The target was a DUF2190 domain-containing protein from Corynebacterium.

Target sequence: MSYQNRTYDRFAPADDMTVHAAAAVKGRHFVTFTGEETNGHAQVVPATAGAYPAGVAAYDAAKDNLVGLKRGNRVITVATAEKLAAGTTVEVGTDGIAIAHSTGVAVGTVYAAGDVEGTVLVALNV

Starting minibinder sequence: GYRRLIDELREITREYPEVQQLLDRLEELIPQMPDDPFAADNARDVLDDAERTYAQYVRYSEIANGPSPRVERLAREFRRRVPEIRRLLQ

The two are predicted to dock like this:
Amino acid sequence: MSYQNRTYDRFAPADDMTVHAAAAVKGRHFVTFTGEETNGHAQVVPATAGAYPAGVAAYDAAKDNLVGLKRGNRVITVATAEKLAAGTTVEVGTDGIAIAHSTGVAVGTVYAAGDVEGTVLVALNV
Amino acid sequence: GYRRLIDELREITREYPEVQQLLDRLEELIPQMPDDPFAADNARDVLDDAERTYAQYVRYSEIANGPSPRVERLAREFRRRVPEIRRLLQ
Repeated sequence: MSYQNRTYDRFAPADDMTVHAAAAVKGRHFVTFTGEETNGHAQVVPATAGAYPAGVAAYDAAKDNLVGLKRGNRVITVATAEKLAAGTTVEVGTDGIAIAHSTGVAVGTVYAAGDVEGTVLVALNV
Repeated sequence: GYRRLIDELREITREYPEVQQLLDRLEELIPQMPDDPFAADNARDVLDDAERTYAQYVRYSEIANGPSPRVERLAREFRRRVPEIRRLLQ
């Protein structure tokens, strides 16, 4: 009886997650958990501006496809509509892009300009 | 080529429609690699998701039903084939 409420790792520690797109999602954009599961995968949708996200979608996925979820301690490419200087704290903007932090939840810090126009590298805190 | 290797993975994983969808996406991405500098990264991510999903489903089967020689054989074949495809994504 010593371990009645023992938990189990759903994924191996330090692994990426795979999630179910409950609506179409875009790679390099923040997504959020819906709170539901499908076939053992948490569901995600495009993130709500200012909120704490699940992470960043690894690539485009149509509704009901699986998609990689990037989160945790990493530096990753995120879409943005702004030129964000290195060191800028960011939050989730409209459509799941990175924007300069103001009133929302801070989710990371800009590491550098992204490799693709319209992106930045973000050191994630989610 | 890569189509034959992906078809072999489809056969191994035929019980799992979500893995089939990831393998279909992988097959779409590989021919784009010469013309799209990010297609290789995307293909590697998709392959990782397929590996992770299949490993998760094998684990669920073992938890629910105990060890199965058929499941173990298929998992072994999957693990043998994945490195062959991964080399194509280098």

Nothing was measured in the laboratory; all structures and mutation effects were computed predictions.

## Variant 1: Tyr60Leu

Tyr60Leu was predicted to be harmless, and the starting design remained the current lead. In binder helix 3, Tyr60 had only grazed target Arg10 and Gly40, and leucine made no stable contact. The aromatic ring therefore appeared to contribute little.

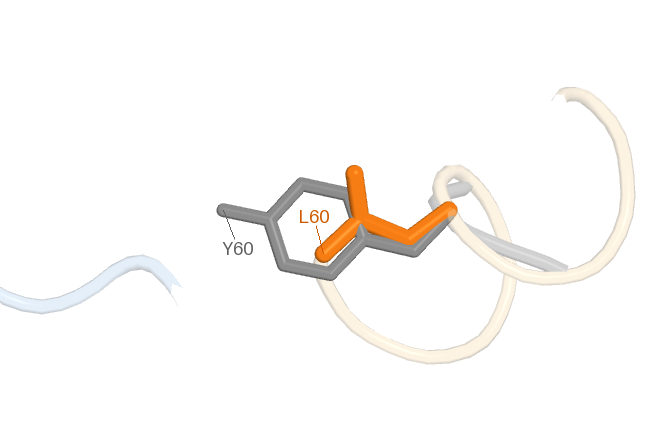
Tyr60Leu, with the old binder laid onto the new pose and no target residue near enough to draw; close-ups show old side chains in gray, new ones in orange and target residues in blue. Only one of the repeated predictions is pictured each time, with dashes for its possible hydrogen bonds; the text goes by what most predictions agree on, which may be fewer bonds.

## Variant 2: Leu22Met/Asp49Asn/Arg59Glu

Leu22Met/Asp49Asn/Arg59Glu gave a predicted loss. In the current lead, Leu22 of helix 2 rested against target Leu66, Asp49 of helix 3 hydrogen-bonded to target Thr18, Tyr59 and the Gly68 backbone, and binder Arg59 only brushed target Asp9. The variant could not be placed reliably on the target. Disturbed hydrogen bonding was a plausible cause, but the three effects could not be separated.

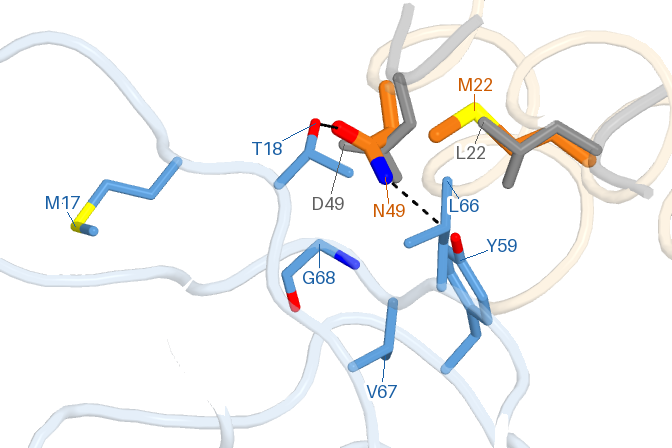
Asp49Asn and Leu22Met, with target Met17, Thr18, Tyr59, Leu66, Val67 and Gly68.

## Variant 3: Arg52Glu/Tyr57Asp

Arg52Glu/Tyr57Asp came out behind in the prediction. Binder Arg52 had hydrogen-bonded to target Thr18 and the Asp16 backbone, while binder Tyr57 lay against target His41. No dependable binding mode emerged with two new acids on helix 3. Glutamate may have been repelled by target Asp16, and aspartate lacks tyrosine's broad packing surface, so either mutation could have contributed.

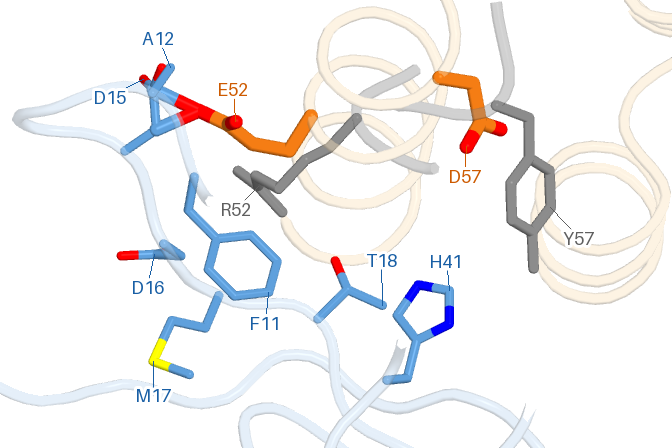
Arg52Glu and Tyr57Asp, with target residues including Asp16, Met17, Thr18 and His41.

## Variant 4: Asp49Phe

Asp49Phe alone was expected to reduce affinity. The binder's aspartate had made hydrogen bonds to target Thr18, Tyr59 and the Gly68 backbone, and with phenylalanine the bound position became uncertain. A bulky nonpolar ring cannot supply those bonds and probably fitted poorly among these polar groups, despite the neighbouring target tyrosine.

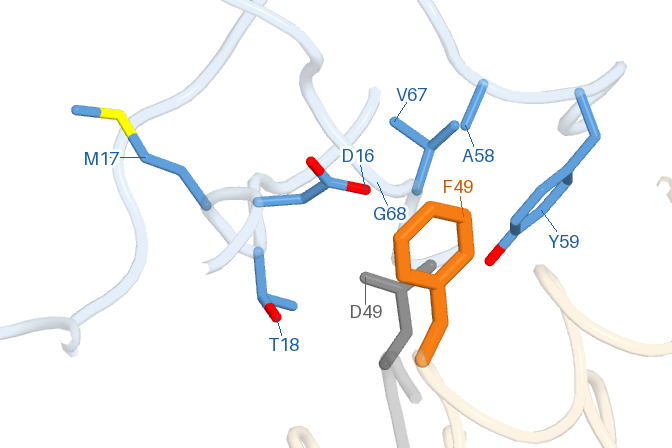
Asp49Phe, with target residues including Thr18, Tyr59 and Gly68.

## Variant 5: Glu18Asp/Asp45Asn

Glu18Asp/Asp45Asn gave a predicted gain and became the current lead. In binder helix 2, the shorter Asp18 kept contact with target Leu66 but gave up glutamate's hydrogen bond to target Asn39. In helix 3, Asn45 replaced a salt bridge to target Lys70 with a hydrogen bond and packed against target Ala58 as well as Tyr59. A neutral amide may have settled more easily on this surface, although neither mutation was tested alone.

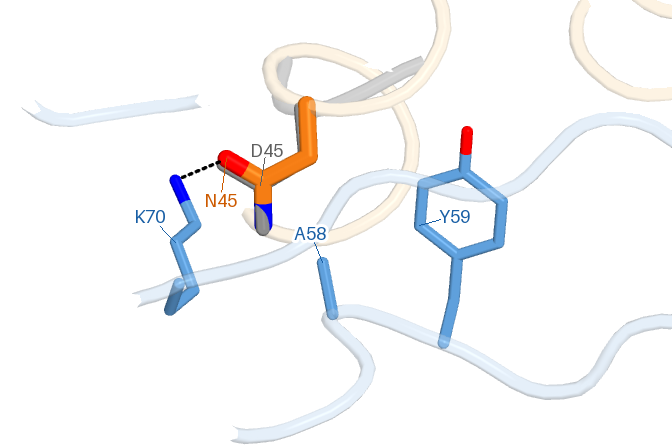
Asp45Asn, with target Ala58, Tyr59 and Lys70.

## Variant 6: Asn45Asp/Thr53His

Asn45Asp/Thr53His was predicted to be very harmful. Binder Asn45 had contacted target Ala58, Tyr59 and Lys70, and binder Thr53 had sat against target Leu66. The variant yielded no trustworthy complex. Because the starting design had accommodated Asp45, suspicion fell mainly on the larger histidine crowding the target leucine, though this remained an inference.

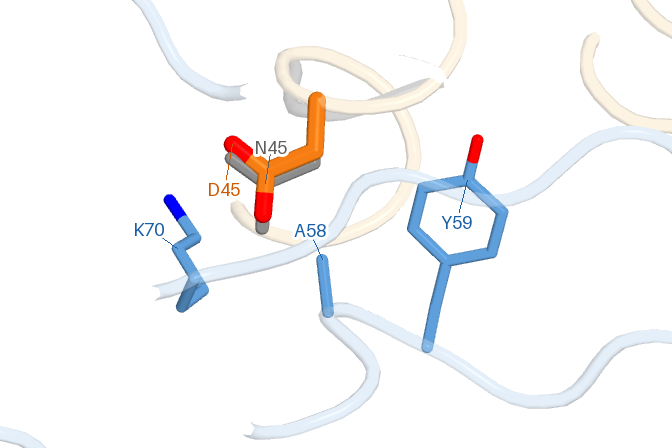
Asn45Asp, with target Ala58, Tyr59 and Lys70.

## Variant 7: Asp18Gln/Phe38Leu/Asp49Glu

A large predicted loss followed Asp18Gln/Phe38Leu/Asp49Glu. Binder Asp18 had touched target Leu66, and binder Phe38 had lain against target Asp115 and Val116. Glutamate at binder position 49 kept the charge but added a methylene, which may have displaced the carboxylate from its hydrogen-bond partners. With three changes and no reliable placement, the cause stayed unresolved.

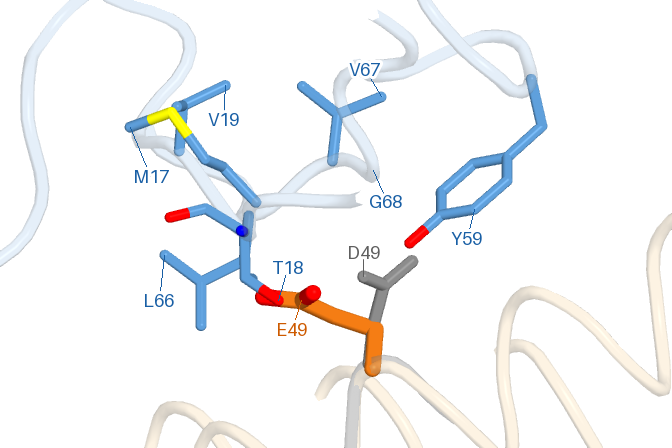
Asp49Glu, with the variant laid onto the earlier design's pose, near target residues including Thr18, Tyr59 and Gly68.

## Variant 8: Asn42Asp/Ser61Asp/Ile85Met

Asn42Asp/Ser61Asp/Ile85Met came out far ahead in the prediction, and all three mutations were carried forward. In binder helix 3, Asn42 had only skimmed target Ala58 and Tyr59, whereas Asp42 formed a salt bridge with target Arg28 and packed against Tyr59. Binder positions 61 and 85 had no lasting target contact before or after.

Nearby, binder Pro37 gained contact with target Val116, and binder Phe38 with target Arg28 and Thr77, while binder Tyr60 lost contact with target Gly40. The new charge pair may have drawn the start of helix 3 onto the target, but this variant alone could not assign the credit.

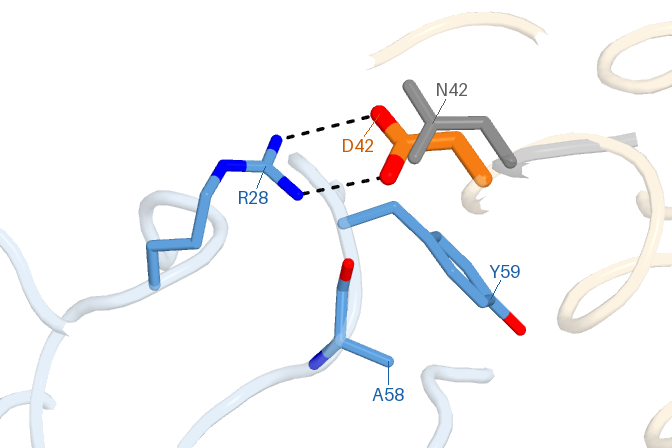
Asn42Asp, with target Arg28, Ala58 and Tyr59.

## Variant 9: Asp49Asn

On its own, Asp49Asn was predicted to be harmful. The binder's asparagine still hydrogen-bonded to target Thr18 and Tyr59, but lost the bond to the Gly68 backbone and the packing against Tyr59. Binder Gln56 also lost its bond to the target Gly40 backbone. Since the two side chains are similar in size, the site appeared to prefer a charged group with two acceptor oxygens.

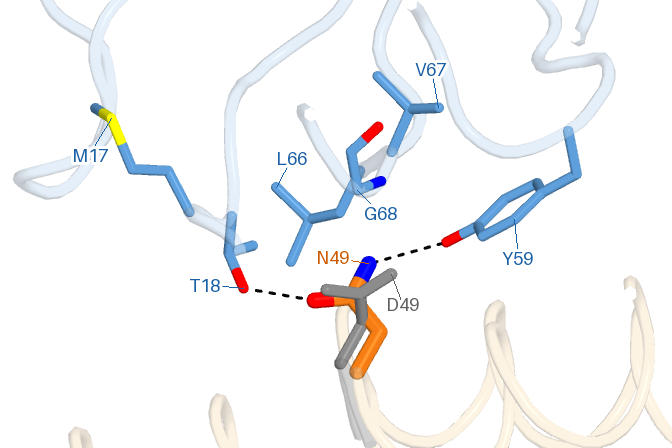
Asp49Asn, with target residues including Thr18, Tyr59 and Gly68.

## Variant 10: Glu77Arg

Glu77Arg came out level with the current lead in the prediction and was not retained. Neither side chain at this position in binder helix 4 engaged the target consistently, which probably explained why even a charge reversal was tolerated.

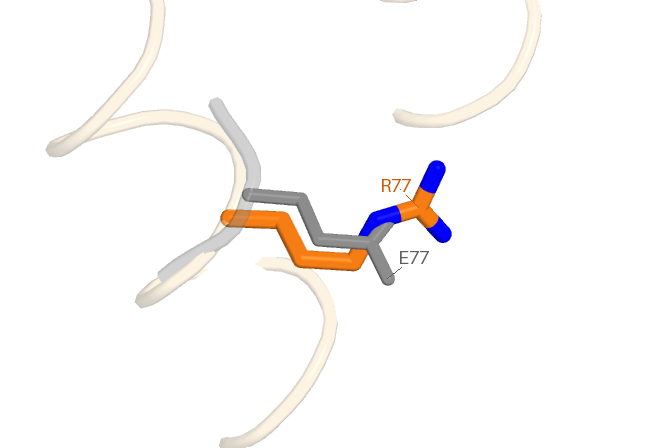
Glu77Arg, with no target residue close enough to be drawn.

## Variant 11: Pro37Leu/Arg52Trp

Pro37Leu/Arg52Trp was expected to reduce affinity sharply. Leucine preserved the binder loop's contact with target Val116. Tryptophan spread across target Phe11, Met17, Thr18 and His41, but lacked arginine's hydrogen bond to Thr18 and its contact with Asp16. The bond to the target Gly40 backbone passed from binder Gln56 to binder Tyr60. Broader packing may have been a poor substitute for arginine's polar interactions, though removing the rigid loop proline could also have mattered.

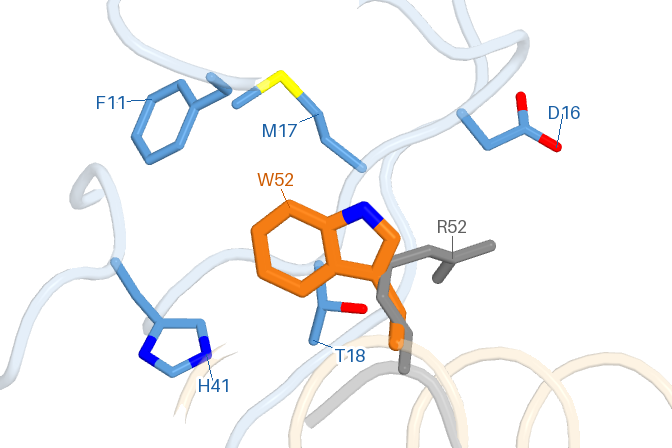
Arg52Trp, with target Phe11, Asp16, Met17, Thr18 and His41.

## Variant 12: Asp36Glu

Asp36Glu was expected to enhance affinity, and the variant became the current lead. This binder residue sat in the loop before helix 3 and made no persistent target contact as either aspartate or glutamate. The contacts did not explain the gain.

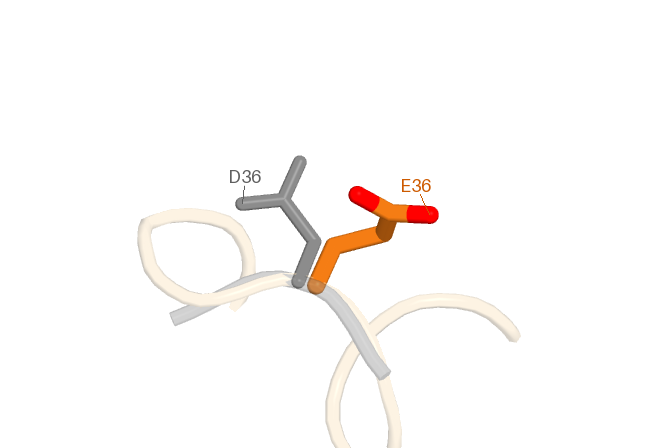
Asp36Glu, with no target residue within drawing distance.

## Variant 13: Arg25Gln/Asn45Asp

Arg25Gln/Asn45Asp was predicted to be neutral and was not carried forward. In binder helix 2, Arg25 had scarcely reached target Asp60, whereas glutamine hydrogen-bonded to that residue's backbone and lay against target Tyr59. Binder Asp45 regained the salt bridge to target Lys70 but sat close to the like charge of target Asp16. The added attractions and this repulsion may have cancelled.

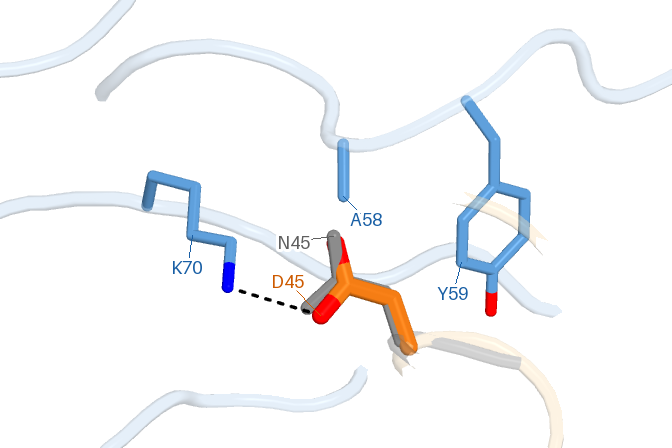
Asn45Asp, with target Ala58, Tyr59 and Lys70.

## Variant 14: Asp42Asn

The reversion Asp42Asn produced a large predicted loss. The salt bridge to target Arg28 disappeared, leaving only a glancing contact with target Ala58. Binder Pro37 and Phe38 lost their respective contacts with target Val116 and Thr77, and binder Arg52 lost its bond to the target Asp16 backbone. A bond gained between binder Arg25 and the target Asp60 backbone did not compensate. This single mutation isolated the value of Asp42 and supported the inference that its charge anchored the neighbouring packing.

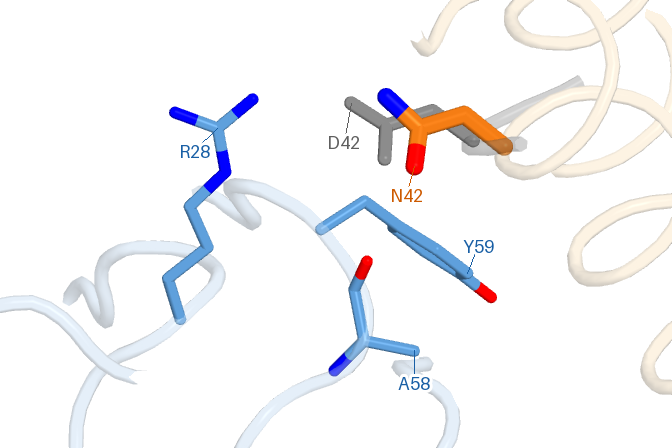
Asp42Asn, with target Arg28, Ala58 and Tyr59.

## Variant 15: Asp49Met

Asp49Met fell far behind in the prediction. Methionine could not be expected to reproduce the aspartate's hydrogen bonds to target Thr18, Tyr59 and Gly68, and no convincing bound arrangement was found. A flexible hydrophobic side chain had now failed as well as an aromatic one, pointing to a need for polar bonding at this binder position.

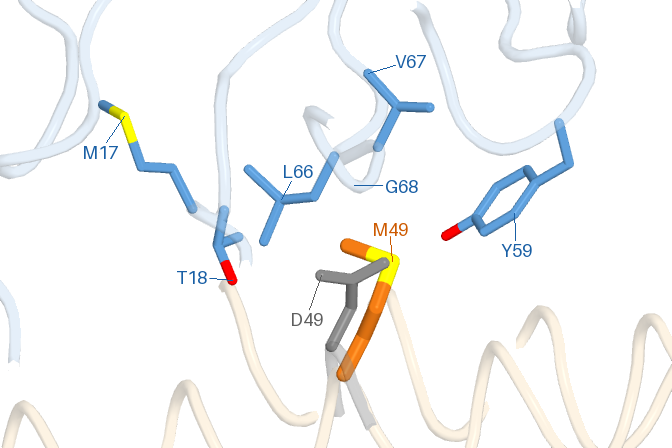
Asp49Met, with target residues including Thr18, Tyr59 and Gly68.

## Variant 16: Leu22Pro

Leu22Pro was predicted to be severely harmful. Binder Leu22 had made a hydrophobic contact with target Leu66, and the variant had no well-defined position on the target. Proline has less reach and lacks the backbone hydrogen needed within a helix, so it may have both removed the contact and distorted helix 2.

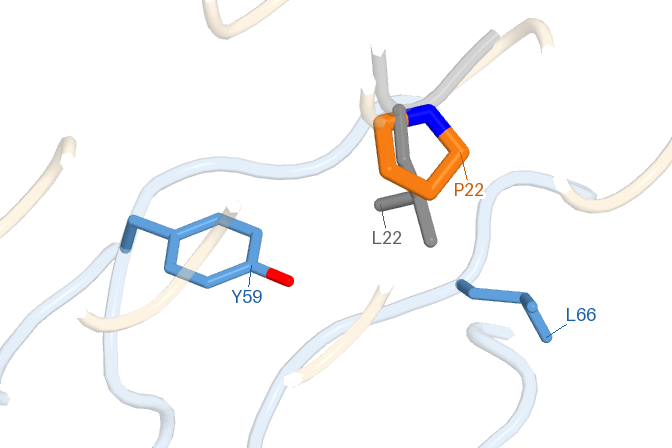
Leu22Pro, with the variant laid onto the earlier design's pose, beside target Tyr59 and Leu66.

## Variant 17: Phe38Gly

Phe38Gly brought a large predicted loss. Early in binder helix 3, the phenyl ring had covered target Arg28, Thr77 and Val116. Glycine retained only a faint contact with Arg28, and binder Pro37 also lost contact with target Val116. The missing packing surface was the likely cause, perhaps compounded by glycine loosening the helix.

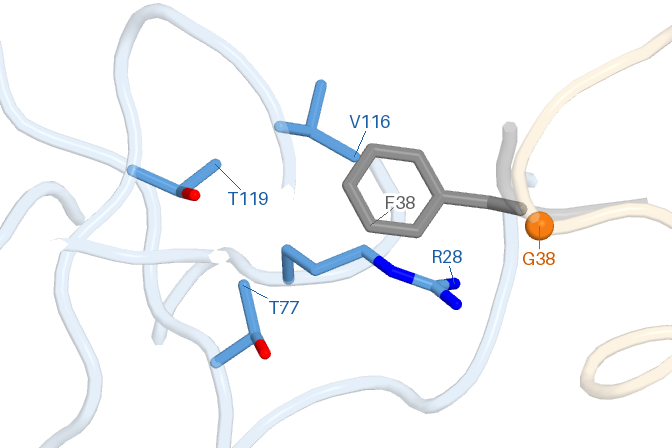
Phe38Gly, with target Arg28, Thr77, Val116 and Thr119.

## Variant 18: Arg25Glu/Phe38Ser/Arg52Asn

Arg25Glu/Phe38Ser/Arg52Asn was expected to reduce affinity greatly. The mutations put an acid at a binder position near target Asp60, removed the ring that had covered target Arg28, Thr77 and Val116, and shortened the side chain that had reached target Asp16 and Thr18. Each was a plausible liability, but the modelled complex was too uncertain to show new contacts.

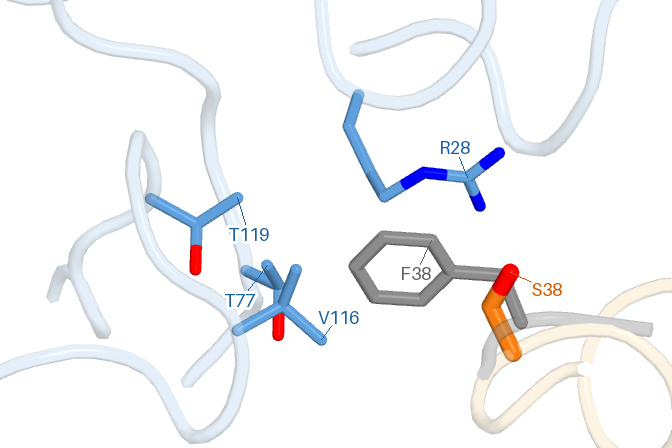
Phe38Ser, with the variant laid onto the earlier design's pose, near target Arg28, Thr77, Val116 and Thr119.

## Variant 19: Phe38Met/Asp42Pro/Asp49Ser

Phe38Met/Asp42Pro/Asp49Ser came out far behind the current lead in the prediction. Binder helix 3 lost the ring facing target Val116, the charge paired with target Arg28 and the carboxylate bonded to target Thr18, Tyr59 and Gly68, while acquiring a proline. The binder could not be positioned with confidence, and no single mutation could be blamed.

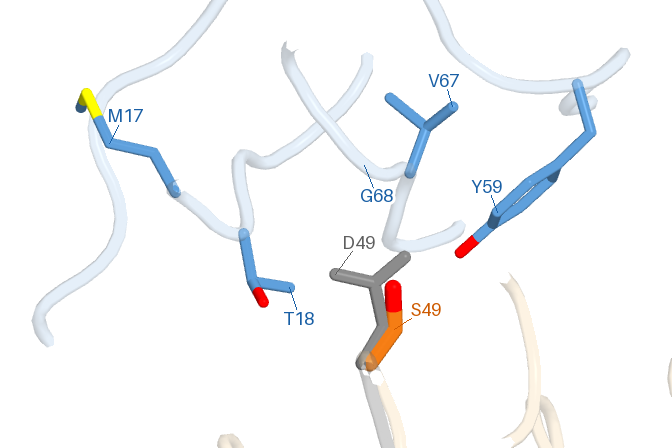
Asp49Ser, with the variant laid onto the earlier design's pose, near target residues including Thr18, Tyr59 and Gly68.

## Final design

The best design overall was variant 12, which carried Glu18Asp/Asp36Glu/Asn42Asp/Asp45Asn/Ser61Asp/Ile85Met. It showed a large predicted gain over the starting design, and its interface was modelled with confidence.

Final sequence: GYRRLIDELREITREYPDVQQLLDRLEELIPQMPDEPFAADDARNVLDDAERTYAQYVRYDEIANGPSPRVERLAREFRRRVPEMRRLLQ

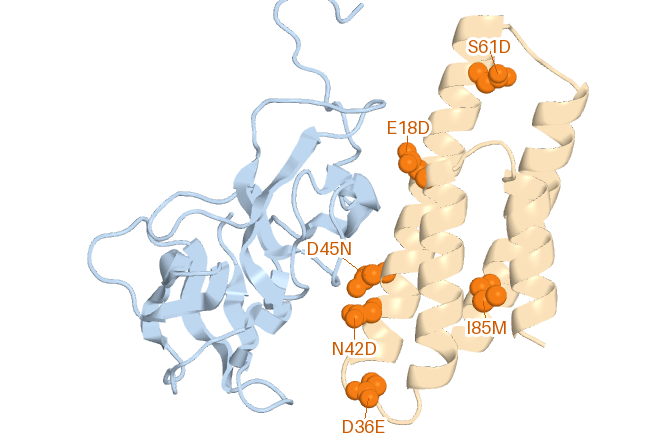
The whole final complex, with the target in pale blue, the binder in pale orange and side chains that differ from the start as orange spheres.

## What the predictions favored

The predictions favored a binder that presented two aspartates and an aromatic ring along helix 3. Binder Asp42 paired with target Arg28, and binder Asp49 hydrogen-bonded to target Thr18, Tyr59 and the Gly68 backbone. Even asparagine was a predicted loss at either position. Binder Phe38 supplied a broad nonpolar surface against target Arg28, Thr77 and Val116, while on helix 2 a helix-compatible hydrophobic residue, Leu22, met target Leu66.

Less certainly, because these positions changed only in combination, the predictions favored a long hydrogen-bond donor at binder position 52, facing target Asp16 and Thr18, a small residue at 53 against target Leu66, and an aromatic one at 57 against target His41. Binder position 45 could engage target Lys70 as either asparagine or aspartate, and binder Glu36 was preferred without an evident contact.

The changes to avoid in the binder were neutralizing Asp42, replacing Asp49, stripping the side chain from position 38 and placing proline within an interface helix. The substitutions tried at binder positions 60 and 77, at the edge of the interface or away from it, were predicted to be harmless.